# Reshaping a minibinder against a FeoA-like protein

The binder covers a group of β-strands, an adjoining loop and neighbouring helices on the ferrous iron transporter FeoA-like domain-containing protein from Eubacteriales. This surface mixes hydrophobic and charged side chains.

Target sequence: MYALSKAQAGDICTIKWMFGLPEAVDFLRQHHVEEGETIQVIRKLRDSLIIGVQNERVALGKEIADRIQV

Starting binder, 77 residues: SNKGRITVLFATSFLKTEKDKEVFRRELKKLAQAYKEEDIKKLKKVLERAEKHFGKNSRAARIVKLIYDDLVEQILQ

The predicted pose of the binder on its target:
């Protein structure tokens, strides 16, 4: 288990755990970023990434990705 | 179409001024809208403005470029 911010482009991950303020976690879940979901890391920069989940694209900053365990 | 949607989730705490935070949020919103319209010219204008405002090597401009590159690829595939 490791933070999503450590994943590499091309990785396919299953979200195991998320933490943060309830509103932030709820917003992620509204966009299908939630425990049990499978995601693909599409692009990766040092402090940001783009993931694919359920035919959506989500661009995330490191601060958010640090709180998502895969 | 559903293909033209991207959700953008970034903290702005790495930016030092409220002006820079406002510009960054606005430019990310414009990227998402330009992608919805499949308008590559508008996507490029967003990138150019971000690079001019923040500097090409800034974190803010690099984030815009990361998204820009992905969205252009999606439109052209």
């Amino acid at each position: 288990m490791y933070a999503l911010s450590k994943a590499q482009a091309g990785d396919i991950c299953t979200i195991k755990w998320m933490f943060g303020l309830p509103e932030a976690v709820d917003f992620l879940r509204q966009h299908h970023v939630e425990e049990g979901e499978t995601i693909q890391v599409i692009r990766k920069l040092r402090d940001s990434l783009i993931i694919g989940v359920q035919n959506e694209r989500v661009a995330l900053g490191k601060e958010i990705a640090d709180r998502i365990q895969v | 179409s559903n293909k033209g949607r991207i959700t953008v989730l970034f903290a702005t705490s790495f930016l030092k001024t409220e002006k820079d935070k406002e510009v960054f949020r606005r430019e990310l919103k414009k990227l998402a809208q330009a992608y919805k319209e499949e308008d590559i010219k508008k996507l490029k204008k967003v990138l150019e403005r971000a690079e001019k405002h923040f500097g090409k090597n800034s974190r803010a401009a690099r984030i815009v470029k990361l998204i820009y590159d992905d969205l252009v690829e999606q439109i052209l595939q």

The binder's first strand pairs with the target backbone at R57, A59 and G61, while its third helix lies across target R43, L45 and I50. Structures and effects on binding all come from prediction, and none is measured. Each step makes one or two swaps in the parent, the best design so far.

## Step 1: D70T

What happens when threonine replaces aspartate in the third helix?

Result: The variant comes out behind in the prediction. Binder D70 forms salt bridges with target R43 and R57. Threonine hydrogen-bonds to R43 and still touches target I50, but apparently offers too little to replace those charge pairs.

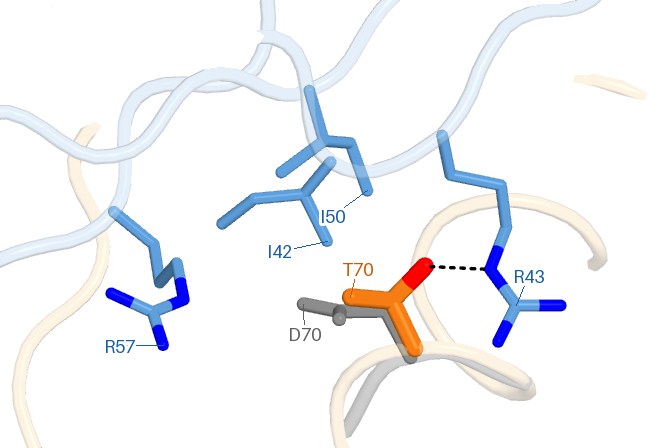
D70T beside target I42, R43, I50 and R57, with the old side chain gray, the new one orange and target residues blue. Here and below, any dashes link polar atoms that lie close in one sampled model; only those that persist from model to model count as bonds in the text.

## Step 2: L9P and F10I

How do proline in the first strand and isoleucine just beyond it fare?

Result: A much weaker binder is expected. Proline, lacking an amide hydrogen, loses leucine's backbone hydrogen bonds to target A59 and G61. Isoleucine gives up phenylalanine's packing against target S48 and G61. Broken strand pairing is a likely cause, though either swap may contribute.

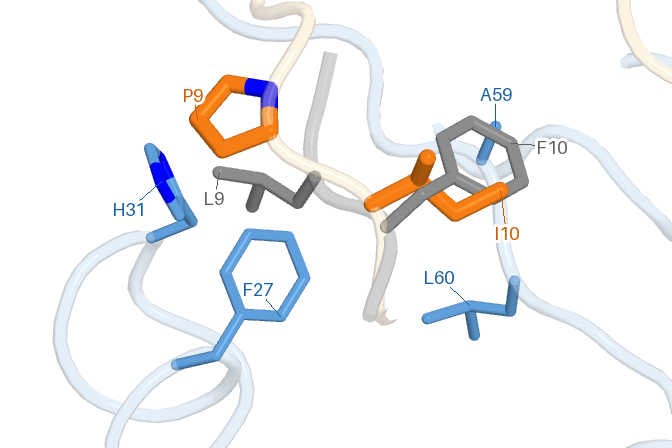
L9P and F10I near target F27, H31, A59 and L60, with the old binder laid onto the new pose.

## Step 3: E73D

Does shortening this acidic side chain in the third helix matter?

Result: The prediction is essentially unchanged, and the parent stays. Both acids form a salt bridge with target R43, suggesting that either length can deliver the charge.

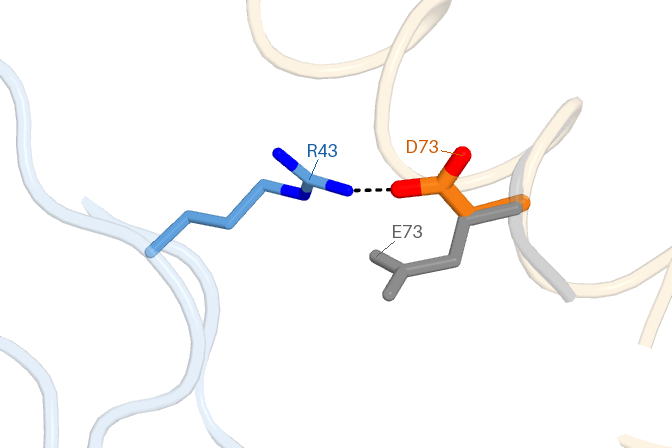
E73D beside target R43.

## Step 4: D70Y

What does an aromatic ring do at binder position 70?

Result: The swap is computed to be strongly favorable and is carried forward. Tyrosine gives up the salt bridges but lies against target I42, R43, I50 and R57, hydrogen-bonding to R57. Unlike threonine, its broad ring probably covers enough isoleucine and arginine surface to outweigh the lost charge.

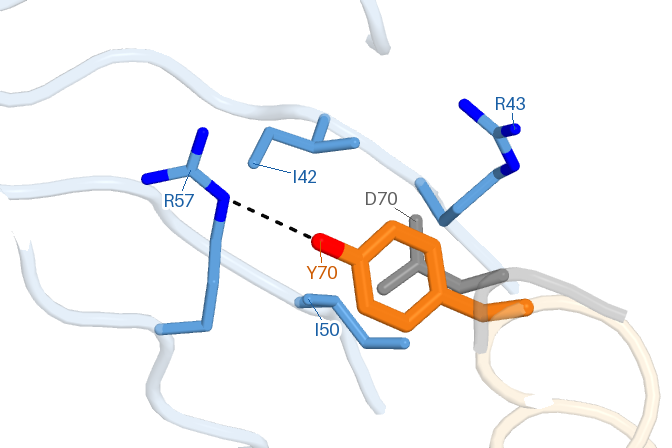
D70Y among target I42, R43, I50 and R57.

## Step 5: A11P and Q33K

What follows from proline in the loop after the strand, together with lysine in the first helix?

Result: The pair comes out far behind in the prediction. Binder A11 rests against target E63, whereas proline only grazes E63 and I64. Binder position 33 makes no lasting contact in either form. Proline may distort the loop, but its effect is not isolated.

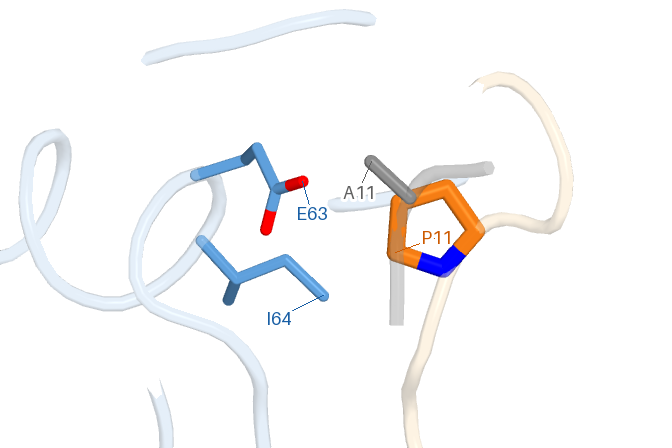
A11P beside target E63 and I64.

## Step 6: T7F and I67F

How does the binder respond to phenylalanine in both the strand and the third helix?

Result: It is expected to be a far weaker binder. Binder F7 keeps the strand pairing but trades target V58 for E56. Binder F67 reaches target I50 as well as A59, while binder L9 loses target L60. The added bulk may unsettle neighbouring packing.

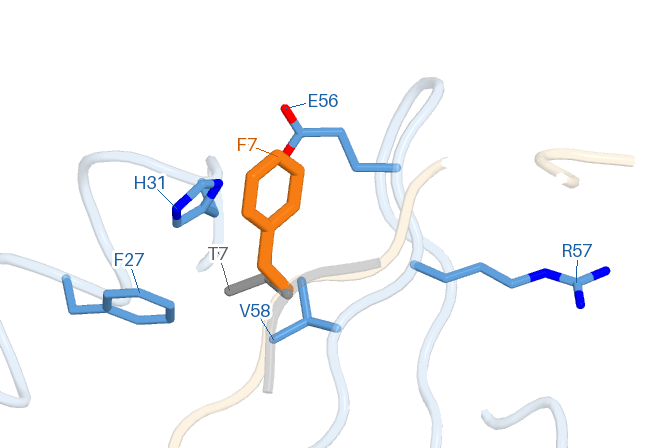
T7F with target F27, H31, E56, R57 and V58.

## Step 7: R59M

What if methionine replaces this arginine in the third helix?

Result: The change is computed to be highly unfavorable. Binder R59 forms salt bridges with target D47 and E63, while neutral methionine finds no stable partner. The bridge from binder R62 to target D47 also disappears. This acidic patch appears to need a positive counterpart.

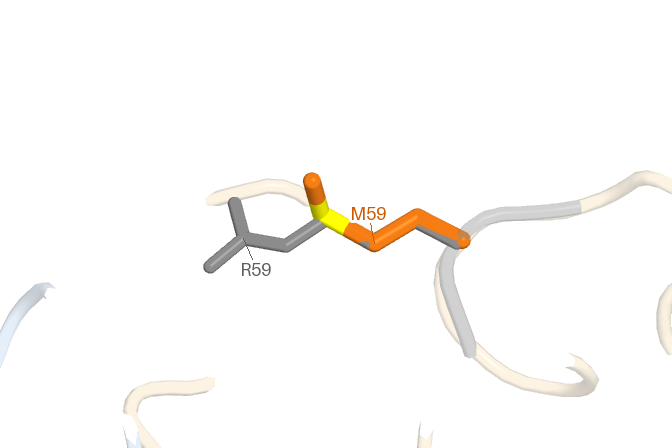
R59M with the old binder laid onto the new pose and no target residue near enough to draw.

## Step 8: S13A

Does removing a hydroxyl from the loop after the strand make a difference?

Result: Alanine comes out behind in the prediction. Serine only brushes target E63, and alanine loses even that. So faint a contact does not readily explain the outcome.

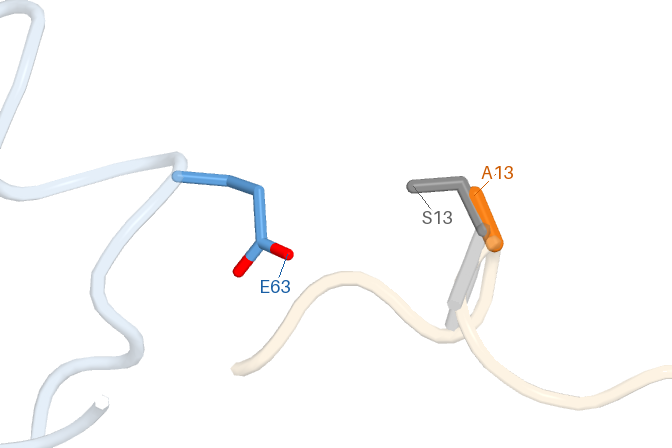
S13A near target E63.

## Step 9: Y70R

How does arginine compare with tyrosine at binder position 70?

Result: Arginine is computed to be very unfavorable, and its placement is too uncertain to assign contacts. Tyrosine sits against target R43 and R57, so a positive charge here plausibly brings repulsion as well as removing the ring's packing.

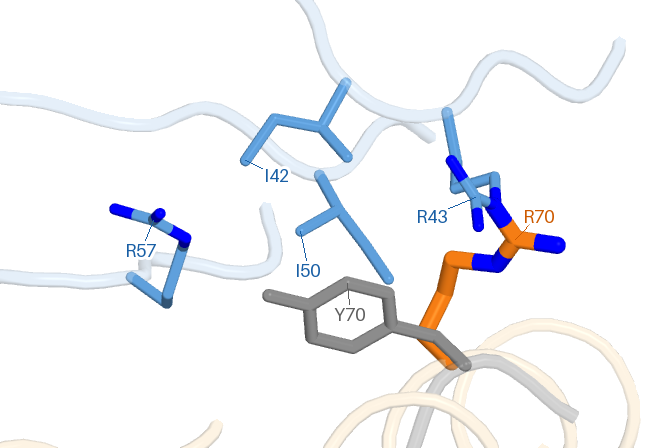
Y70R near target I42, R43, I50 and R57, with the variant laid onto the parent's pose.

## Step 10: T7Q and I67Y

What do glutamine in the strand and tyrosine in the third helix do together?

Result: A weaker binder is expected. Glutamine preserves the backbone pairing but loses target V58. Tyrosine gains target L45 and a hydrogen bond to S48, while binder F10 loses target S48, A59 and L60. The new ring may displace F10, although the swaps cannot be judged separately.

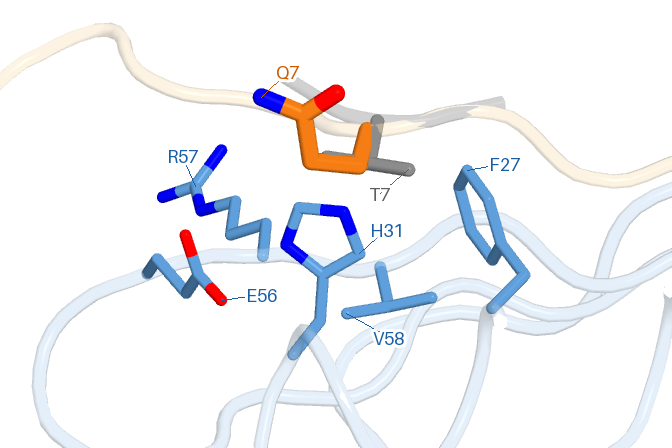
T7Q with target F27, H31, E56, R57 and V58.

## Step 11: I6Y

What is the effect of tyrosine just before the strand?

Result: This variant falls far behind in the prediction. Tyrosine keeps isoleucine's contact with target R57 and adds A59, and binder R5 gains a backbone hydrogen bond to target R57. These gains leave the outcome unexplained.

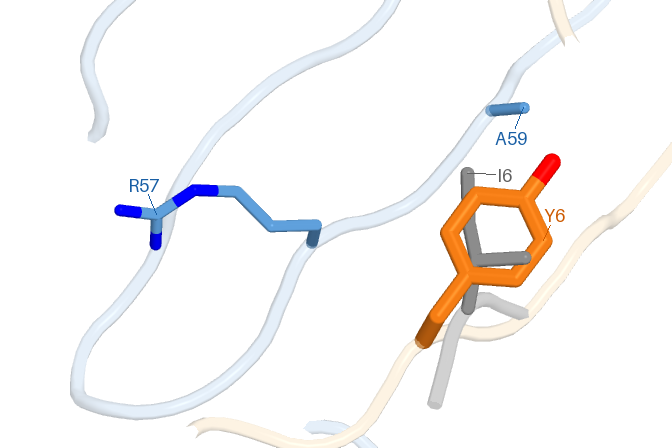
I6Y beside target R57 and A59.

## Step 12: F10Y

What does a hydroxyl do on the ring just after the strand?

Result: The prediction is about level, so the parent keeps F10. Tyrosine preserves the packing against target S48, A59, L60 and G61 and adds a hydrogen bond to S48. Binder L66 meanwhile loses target S48 and I50, which may cancel any gain.

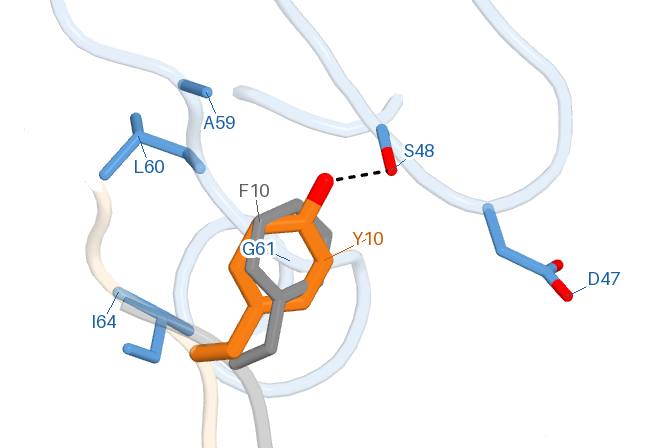
F10Y among target D47, S48, A59, L60, G61 and I64.

## Step 13: T7V and L9V

How does the strand fare with valine at both positions?

Result: The design is expected to be a stronger binder and becomes the parent. Both positions keep their backbone pairing and their neighbours: target F27, H31 and V58 for V7, and target F27, L28, L60 and I64 for V9. Valine's preference for strands may help, but the contacts reveal no clear cause, and neither swap earns the credit alone.

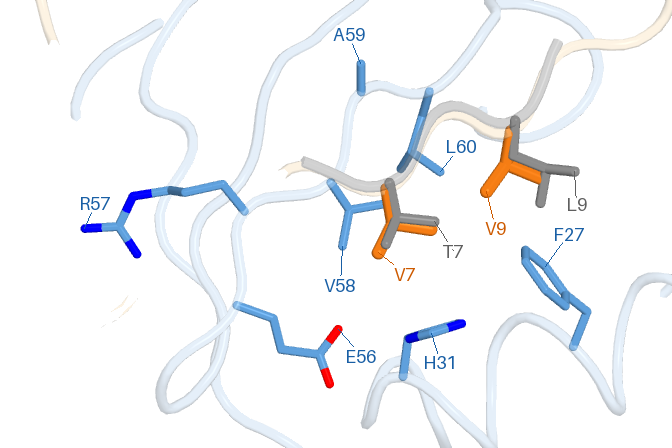
T7V and L9V with target F27, H31, E56, R57, V58, A59 and L60.

## Step 14: V9I and A11L

What happens with larger hydrophobic residues in the strand and the following loop?

Result: Together they are computed to be strongly unfavorable. Isoleucine exchanges target L28 for V58, and leucine touches target I64 in addition to E63. Space may be tight here, or leucine may shield the target's acid from water.

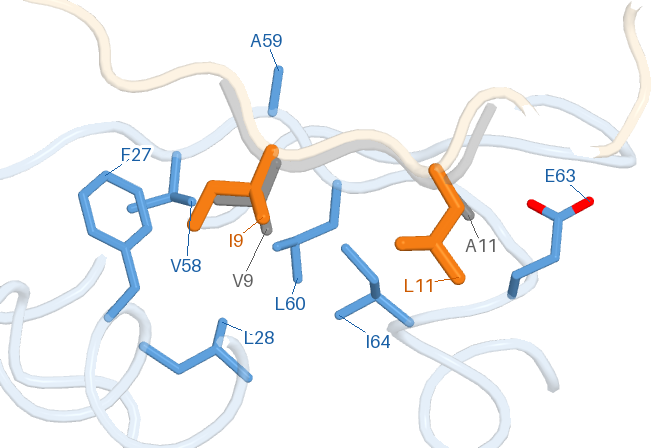
V9I and A11L with target F27, L28, V58, A59, L60, E63 and I64.

## Step 15: L66F

How does phenylalanine compare with leucine at this position in the third helix?

Result: Phenylalanine comes out ahead in the prediction and is kept. In the parent, leucine reaches only target L45 and S48. The ring extends to target R43, K44, L49 and I50, suggesting that a flat side chain covers these strands more fully.

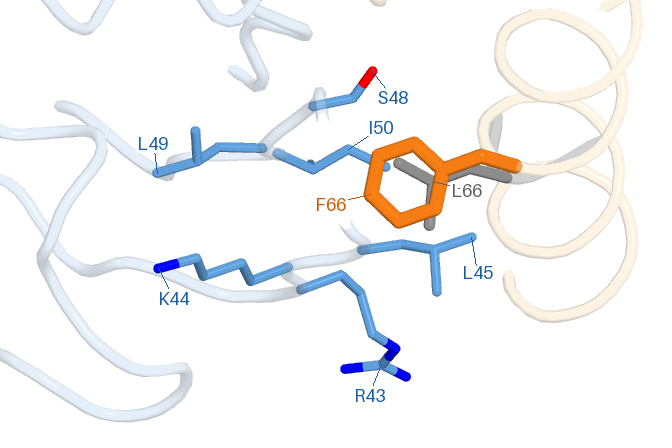
L66F against target R43, K44, L45, S48, L49 and I50.

## Step 16: F66H and I67Y

What do adjacent polar rings do in the third helix?

Result: The variant is expected to be a much weaker binder. Histidine abandons phenylalanine's broad footprint and touches only target R46. Tyrosine again gains target L45 and a hydrogen bond to S48, while binder F10 loses target A59. Lost hydrophobic cover is a plausible cause, with both swaps possibly involved.

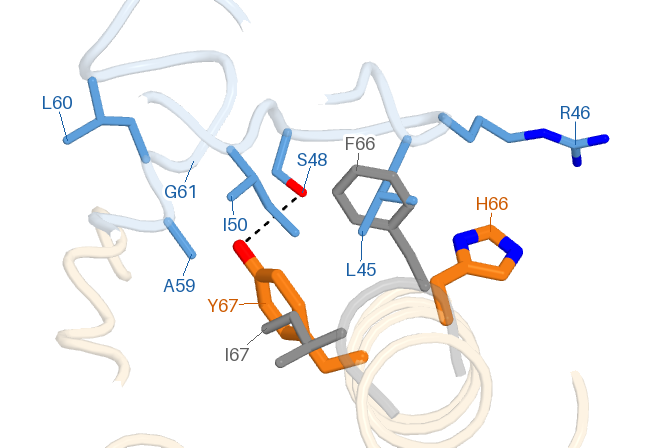
F66H and I67Y with target L45, R46, S48, I50, A59, L60 and G61.

## The design with T7V, L9V, L66F and D70Y

The best design overall comes from step 15 and is far ahead of the start in the prediction, with a confidently modelled interface.

Final sequence: SNKGRIVVVFATSFLKTEKDKEVFRRELKKLAQAYKEEDIKKLKKVLERAEKHFGKNSRAARIVKFIYDYLVEQILQ

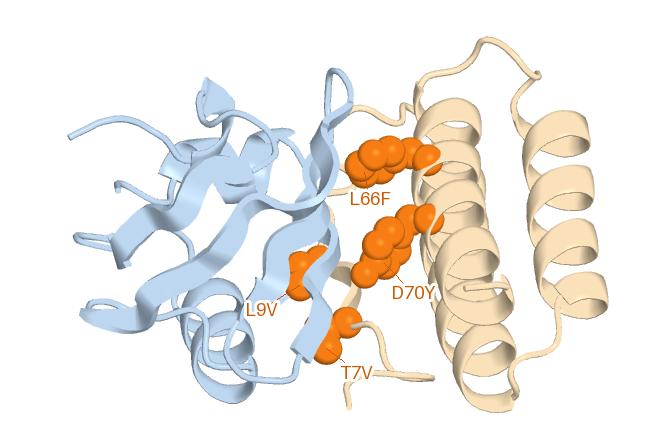
The whole final complex, with the target pale blue, the binder pale orange and side chains that differ from the start as orange spheres.

## What this target wants

The predictions favor a binder strand paired with target R57, A59 and G61, carrying compact valines at binder positions 7 and 9 beside target F27. In the flanking binder loops, they favor I6, phenylalanine or tyrosine at 10, and S13.

On the third helix, they favor broad aromatic residues, F66 and Y70, over the target surface around R43 and I50. Complementary charges flank these rings: binder R59 meets target D47 and E63, and either acid at binder position 73 meets target R43.

The predictions disfavor neutral methionine at binder position 59, threonine or arginine at 70, and tyrosine at 6. Paired swaps also argue, less directly, against proline at 9 or 11, extra bulk at 7 or 11, histidine at 66 and aromatic rings at 67.